# Substitutions in a minibinder against an Rrf2 family regulator

The target was an Rrf2 family transcriptional regulator from a Planctomycetota bacterium.

Target sequence: MTAPLCFTSWSFLGGAPLFQSPGRGRVLMKLTRASSYALHAVVFMAAQKQPNKPVASHNVAKARGIPERFLLKVLKPLVSARVLHSIKGPNGGYRLARSPAEISMLDIIEAVDGPIRGQAPLSQSDRDGHLDRKLDAICNQSAETLRKHLQKVRLSELIGKG

Starting binder sequence: SFYPFNQEVTPEGIRELARLLIRAIDAGNEDDIRRILTDLAFLLVEMAKKRRESGESDDFDYDAMANALFDAYDAGDYDEMKRLLRELAALQ

Here is the predicted structure of the unmutated complex.
């Protein structure tokens, strides 16, 4: 069983104290930091004046204000998922593997975080297995709705001042 | 699947992710280990930046911890990872 990634949020203790910042409602779903950095990196590359020219990873790291070592941990999965191409050599770096209209927000998120899945945050008590399975199915249906929405969001929509 | 939250850049957020990563290691879930570790490392780097920008003095080197966790992970040394994570979980 994967760690309950989104799952602690709805019963985030019933009175979810860690997320009750002043002036904010509860945050039920949000991107991981890895996905956020991956999205920003890809948008940065897509917004370059010369989009076919590779962008060196140290330039992306500088623009995002993070150490290159940690940026590479998200760029590598993006290459494996064919969101980016890695170009070797002194003028190398990374560039989009597909046009911005062909890359979805879902492609980027799932490259880094794996497939979005729903899962009920289940206790280890002696609960009815039937209820646990029903809650799990509902969470998976909700996750699939989210996946369909994110798949419709194109990278081309994220470029610019939107 | 989404991780529970981008925790605010606070000691509480660091402690929570550290405990979550310990549980992922104990469960042997390699995908969760990698994802939680990556998110925790980014949080540590952001904390280091926040402390420098605020001018707060801090004896704890968050950047060094992020590097040490990844060094242990790359070496497959989960015992060392858990030792480091317990230090983070005890952070005030």
């Amino acid at each position: 069983m994967t760690a309950p990634l989104c799952f602690t949020s709805w019963s985030f203790l019933g009175g979810a104290p860690l997320f009750q910042s002043p002036g904010r409602g509860r945050v039920l779903m949000k991107l991981t930091r890895a996905s956020s950095y991956a999205l920003h990196a890809v948008v940065f590359m897509a917004a370059q004046k010369q989009p076919n020219k590779p962008v060196a990873s140290h330039n992306v790291a500088k623009a995002r204000g993070i150490p290159e070592r940690f940026l590479l941990k998200v760029l590598k999965p993006l290459v494996s998922a064919r969101v980016l191409h890695s170009i070797k050599g002194p003028n190398g770096g990374y560039r989009l593997a597909r046009s911005p209209a062909e890359i979805s927000m879902l492609d980027i998120i799932e490259a880094v975080d794996g497939p979005i899945r729903g899962q009920a945050p289940l206790s280890q008590s002696d609960r009815d297995g039937h209820l646990d399975r029903k809650l799990d199915a509902i969470c998976n249906q909700s996750a699939e709705t989210l996946r369909k929405h994110l798949q419709k969001v194109r990278l081309s929509e994220l470029i610019g001042k939107g | 699947s989404f991780y529970p939250f981008n925790q605010e850049v606070t000691p509480e957020g660091i402690r929570e992710l550290a405990r979550l990563l310990i549980r992922a290691i104990d469960a042997g879930n390699e995908d969760d280990i990698r994802r939680i570790l990556t998110d925790l490392a980014f949080l540590l780097v952001e904390m280091a930046k926040k402390r420098r920008e605020s001018g707060e003095s801090d004896d704890f080197d968050y950047d060094a911890m992020a590097n040490a966790l990844f060094d242990a992970y790359d070496a497959g040394d989960y015992d060392e990872m858990k030792r480091l994570l317990r230090e983070l979980a005890a952070l005030q």

All structures and binding outcomes here were computed predictions, not laboratory measurements.

## F42Y and L43K

The first candidate altered two neighbours in binder helix 2. F42 had rested against target R33, A34, Y37, I66, F70 and V74, and L43 against target R33. Carrying F42Y and L43K, the design was predicted to bind far more weakly than the starting design, which was retained. No reliable binding arrangement emerged. A hydroxyl in a largely nonpolar site and a positive charge beside an arginine were both plausible causes, but their effects could not be separated.

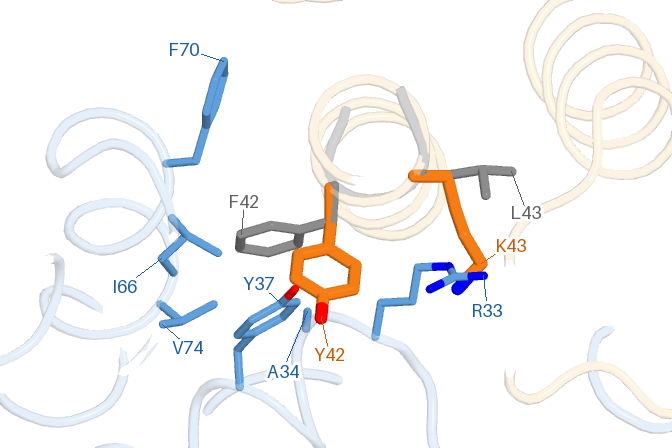
F42Y and L43K overlaid on the earlier pose near target R33, Y37 and F70, with old side chains gray, new ones orange and target residues blue. In every panel, a dashed line is a polar contact in that particular model; a bond that most other predictions lack is treated as absent in the text.

## A41E

Binder A41, in helix 2, had touched target F70. Compared with the starting design, A41E produced much looser predicted binding and was dropped. The binder could no longer be placed with confidence, perhaps because a spot suited to a methyl group could not take a longer, charged side chain against an aromatic ring.

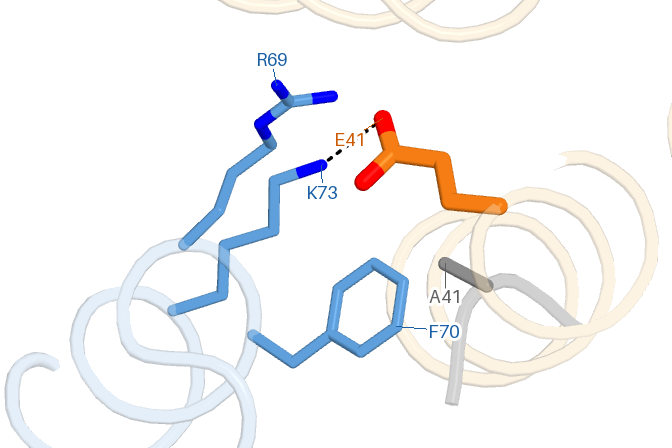
A41E with target R69, F70 and K73.

## R35E

In helix 2, binder R35 had lain against target D113 and hydrogen-bonded to its backbone. Modelled binding after R35E was far weaker, so arginine stayed. The candidate had no dependable pose. Glutamate lacks arginine's hydrogen-bond donors, and its negative charge probably repelled the target aspartate.

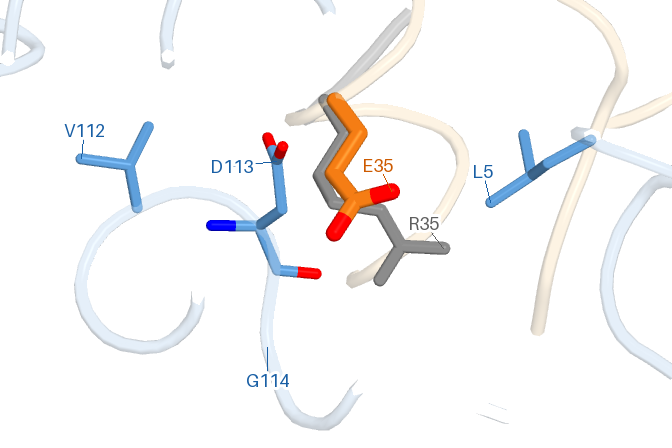
R35E overlaid on the earlier pose near target V112, D113 and G114.

## L43V

This substitution shortened binder L43, the helix 2 leucine that met target R33. The L43V variant showed reduced predicted binding and was set aside. Valine only grazed target R33, the binder shifted, and binder D39 also stopped packing against that arginine. Leucine's extra reach may have helped seat this part of the helix.

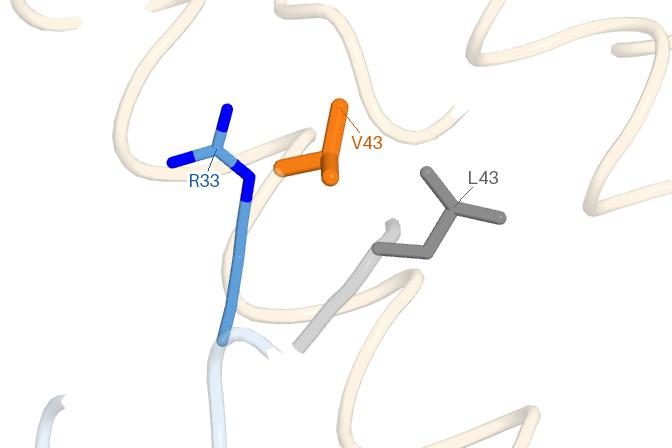
L43V beside target R33.

## D39R and F70Y

Binder D39, in helix 2, had contacted target R33 and hydrogen-bonded to its backbone, while binder F70, in helix 3, had leaned on target F70 and K73. With D39R and F70Y, the candidate was expected to be a far weaker binder than the best design so far, and neither was kept. Its position on the target was uncertain. Repulsion from target R33 or a poorly accommodated tyrosine hydroxyl could have contributed, but neither substitution was tested alone.

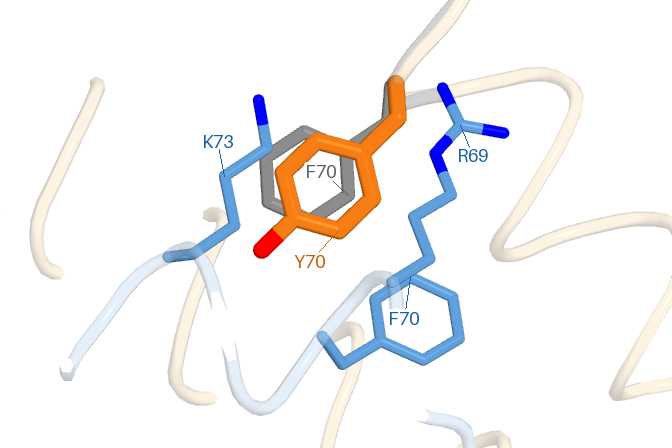
Binder F70Y overlaid on the earlier pose near target R69, F70 and K73.

## E12D

Binder E12, in helix 1, had made no lasting contact with the target. E12D produced predicted binding roughly equivalent to that of the best design so far and was not adopted. Aspartate made no lasting contact either. The pose moved, separating binder F2 from target I116 and L146, and binder Y3 from target T32, which suggested that these loop contacts mattered little.

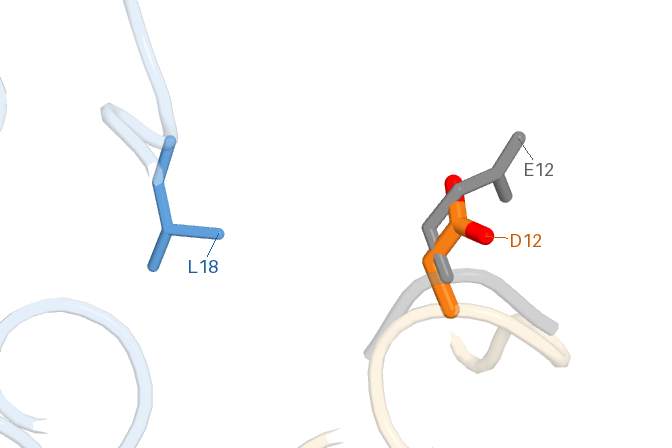
E12D with target L18.

## N6K

In the binder's N-terminal loop, N6 had touched target K30 and hydrogen-bonded to the backbone of target L31. Computed binding after N6K was about the same, and asparagine remained. Lysine found no stable partner, and as the binder shifted, its F2 left target M29, I116 and L146. The asparagine's contacts therefore appeared dispensable.

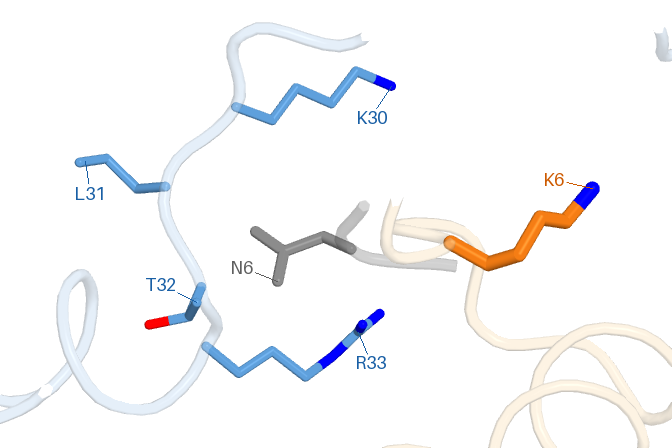
N6K with target K30, L31, T32 and R33.

## E46Y

Binder E46, in helix 2, had formed a salt bridge with target R33, and both packed against and hydrogen-bonded to target Y37. The E46Y variant showed greatly reduced binding in the prediction and was discarded. No trustworthy complex was obtained. A neutral tyrosine could not reproduce the salt bridge, and its ring may have crowded the site.

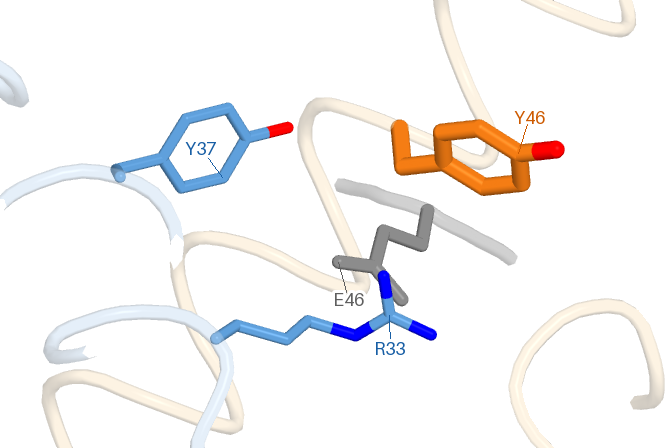
E46Y beside target R33 and Y37.

## E8Y

The binder's loop residue E8 had only brushed target R33. Carrying E8Y, the binder was predicted to be far weaker than the best design so far, so glutamate stayed. The candidate lacked a well-defined pose. So slight an original contact did not explain the size of the loss, although longer-range attraction to the arginine may have mattered.

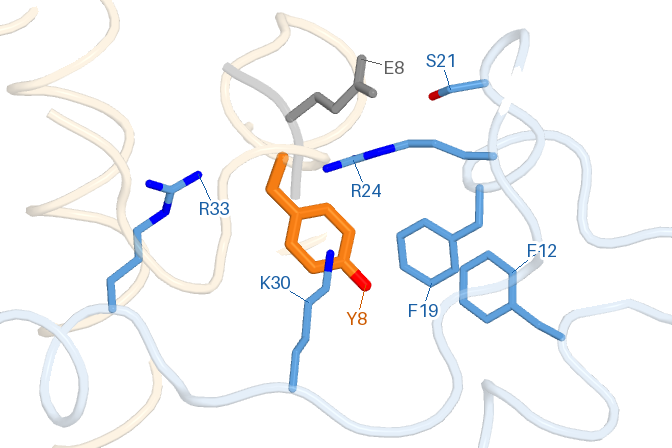
E8Y overlaid on the earlier pose with target F12, F19, R24, K30 and R33.

## N67I

Binder N67, in helix 3, had hydrogen-bonded to target R69. Compared with the best design so far, N67I produced essentially equivalent modelled binding and was not carried forward. Isoleucine packed against target R69 instead. In a shifted pose, binder K49 and R52 hydrogen-bonded to the backbones of target R64 and G65, respectively, and binder D63 met target P67, while binder F2 and Y3 lost some packing. These gains and losses may have cancelled.

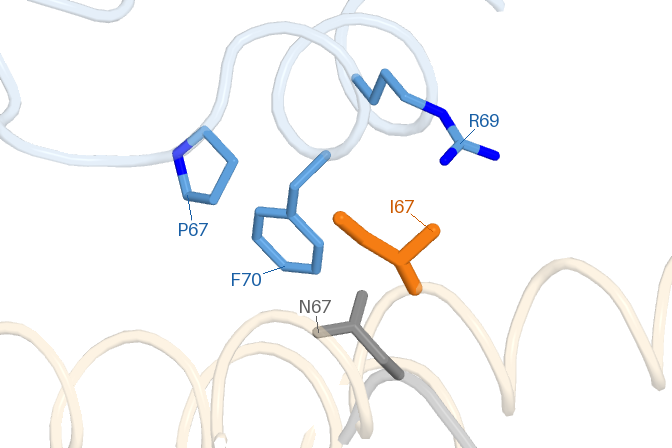
N67I with target P67, R69 and F70.

## F42L

Binder F42, in helix 2, had spanned target R33, A34, Y37, I66, F70 and V74. Predicted binding after F42L was stronger, and this candidate replaced the starting design as the best so far. Leucine kept only target R33, A34 and Y37, and binder R34 lost its hydrogen bond to the backbone of target V112. These lost contacts did not account for the gain. Possibly a smaller, nonpolar side chain fitted with less strain than an aromatic ring, which would also agree with the result for the pair containing F42Y.

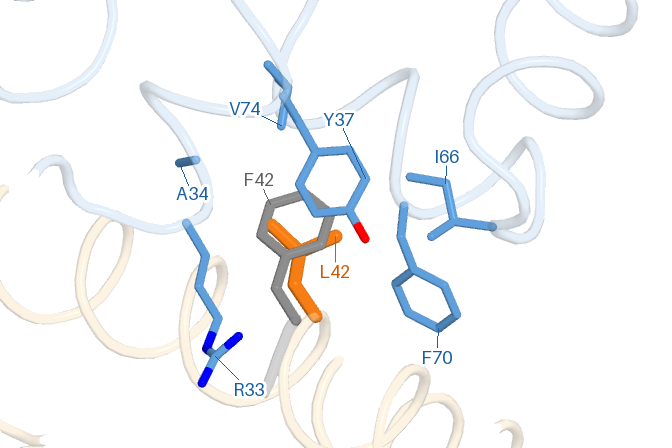
F42L with target R33, A34, Y37, I66, F70 and V74.

## F70L

In the F42L design, binder F70 in helix 3 lay against target F70 and K73. The F70L variant showed improved predicted binding and became the best design so far. Leucine retained both partners and added target R69. The binder moved, bringing its T38 onto target K73 and taking its V45 off target P67. Replacing the rigid ring may have let the helices settle more comfortably while preserving nonpolar contact.

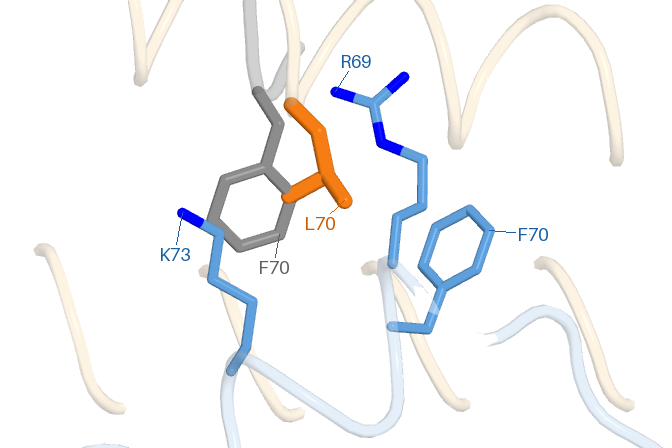
Binder F70L with target R69, F70 and K73.

## N6A

With F42L and F70L in place, binder loop residue N6 no longer had a consistent target contact. Carrying N6A, the binder was predicted to be little different from the best design so far, which was retained. Alanine lightly touched target L31, T32 and R33. As with N6K, the side chain here seemed to matter little.

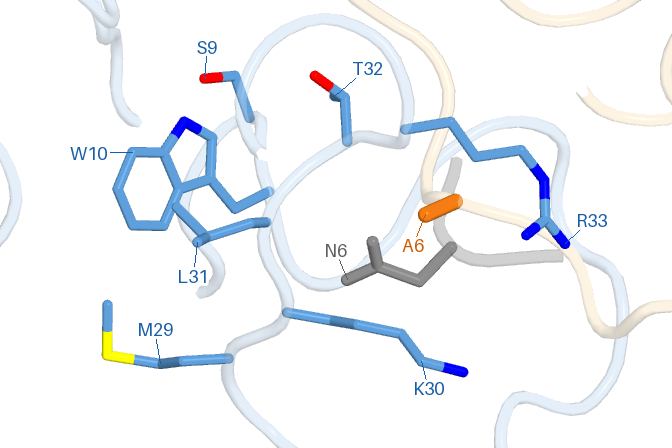
N6A near target K30, L31, T32 and R33.

## N6S and L42F

This candidate changed binder N6, which lacked a regular partner, and restored phenylalanine at binder L42, which had contacted target R33, A34 and Y37. Against the best design so far, N6S with L42F produced much looser computed binding, and both were rejected. Serine remained unengaged, while phenylalanine again reached target I66, F70 and V74. In the altered pose, binder V45 regained target P67 and binder T38 lost target K73. The earlier single substitutions pointed to the bulky ring as the likelier cause, though a serine effect was not excluded.

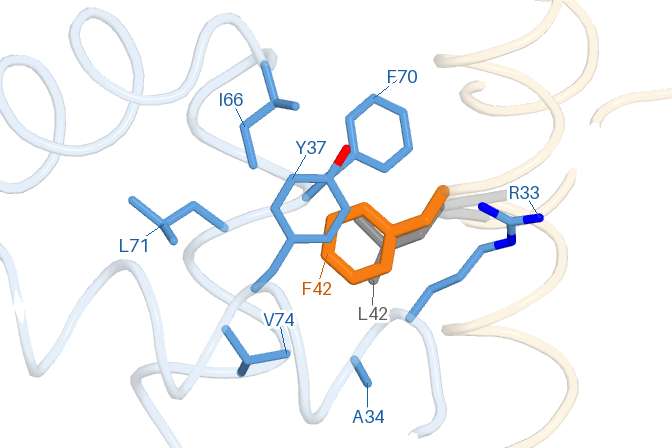
L42F with target R33, A34, Y37, I66, F70 and V74.

## D71W

Binder D71, in helix 3, had formed a salt bridge with target R69. Binding after D71W was predicted to be far weaker, so aspartate stayed. No convincing docking arrangement remained. Tryptophan removed the charge pairing and probably added more bulk than the site could accept.

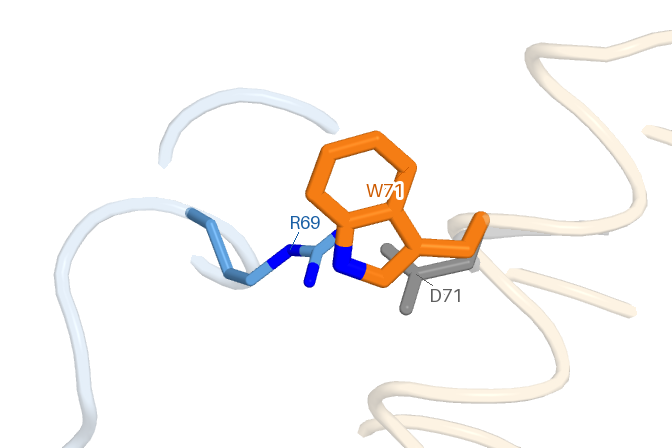
D71W overlaid on the earlier pose beside target R69.

## D39E and K49Q

Both positions lay in binder helix 2. In the best design so far, D39 hydrogen-bonded to the backbone of target A34, and K49 only skimmed target R64 and G65. The variant with D39E and K49Q showed improved predicted binding, and both were kept. With a shift in pose, binder E39 packed against target T32 and R33 and hydrogen-bonded to the backbones of target R33 and A34. Binder Q49 hydrogen-bonded to the backbone of target G65. Glutamate's longer reach may have suited the backbone amides at the start of a target helix, and glutamine may have eased repulsion near target R64. Neither could be credited alone.

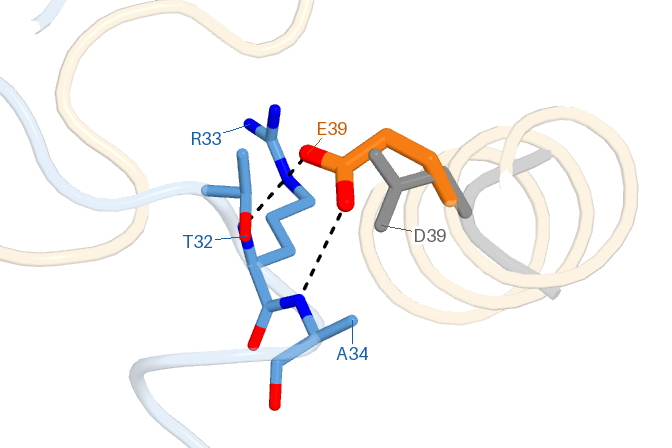
D39E with target T32, R33 and A34.

## The design carrying D39E, F42L, K49Q and F70L

The best design overall carried these four substitutions and was predicted to bind far more strongly than the starting design, with a confidently modelled interface.

Final binder sequence: SFYPFNQEVTPEGIRELARLLIRAIDAGNEDDIRRILTELALLLVEMAQKRRESGESDDFDYDAMANALLDAYDAGDYDEMKRLLRELAALQ

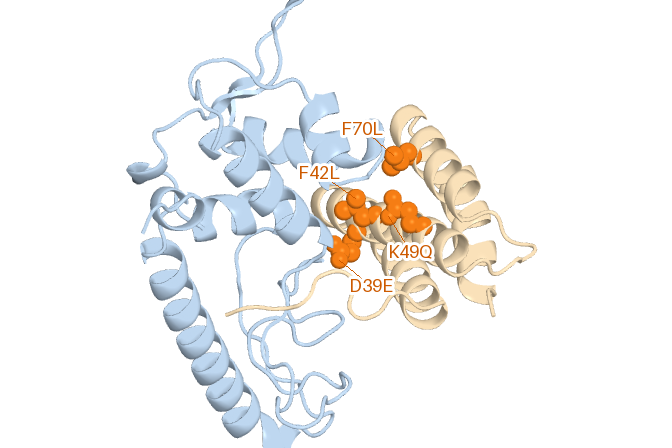
The final complex, with the target pale blue, the binder pale orange and the substituted side chains as orange spheres.

## What the predictions favored against this target

Binder helices 2 and 3 carried the interface. The predictions favored moderately sized nonpolar side chains at its centre: leucine at binder position 42 against target R33, A34 and Y37, and at position 70 against target R69, F70 and K73. Smaller was not always better, since binder position 43 preferred leucine to valine. Position 41 preferred alanine to glutamate.

Around this core, the favored design matched the target's charges. Binder E46 paired with target R33, binder D71 and the untested D74 with target R69, and binder R35 lay against target D113. Binder E39 and Q49, favored as a pair, supplied hydrogen bonds to the target backbone.

Binder positions 6, 12 and 67 tolerated the single substitutions tried. The predictions argued against reversing the charge at binder position 35, putting aromatic rings at 42 or 70, and replacing the acidic residues at 8, 46 or 71 with large aromatic ones.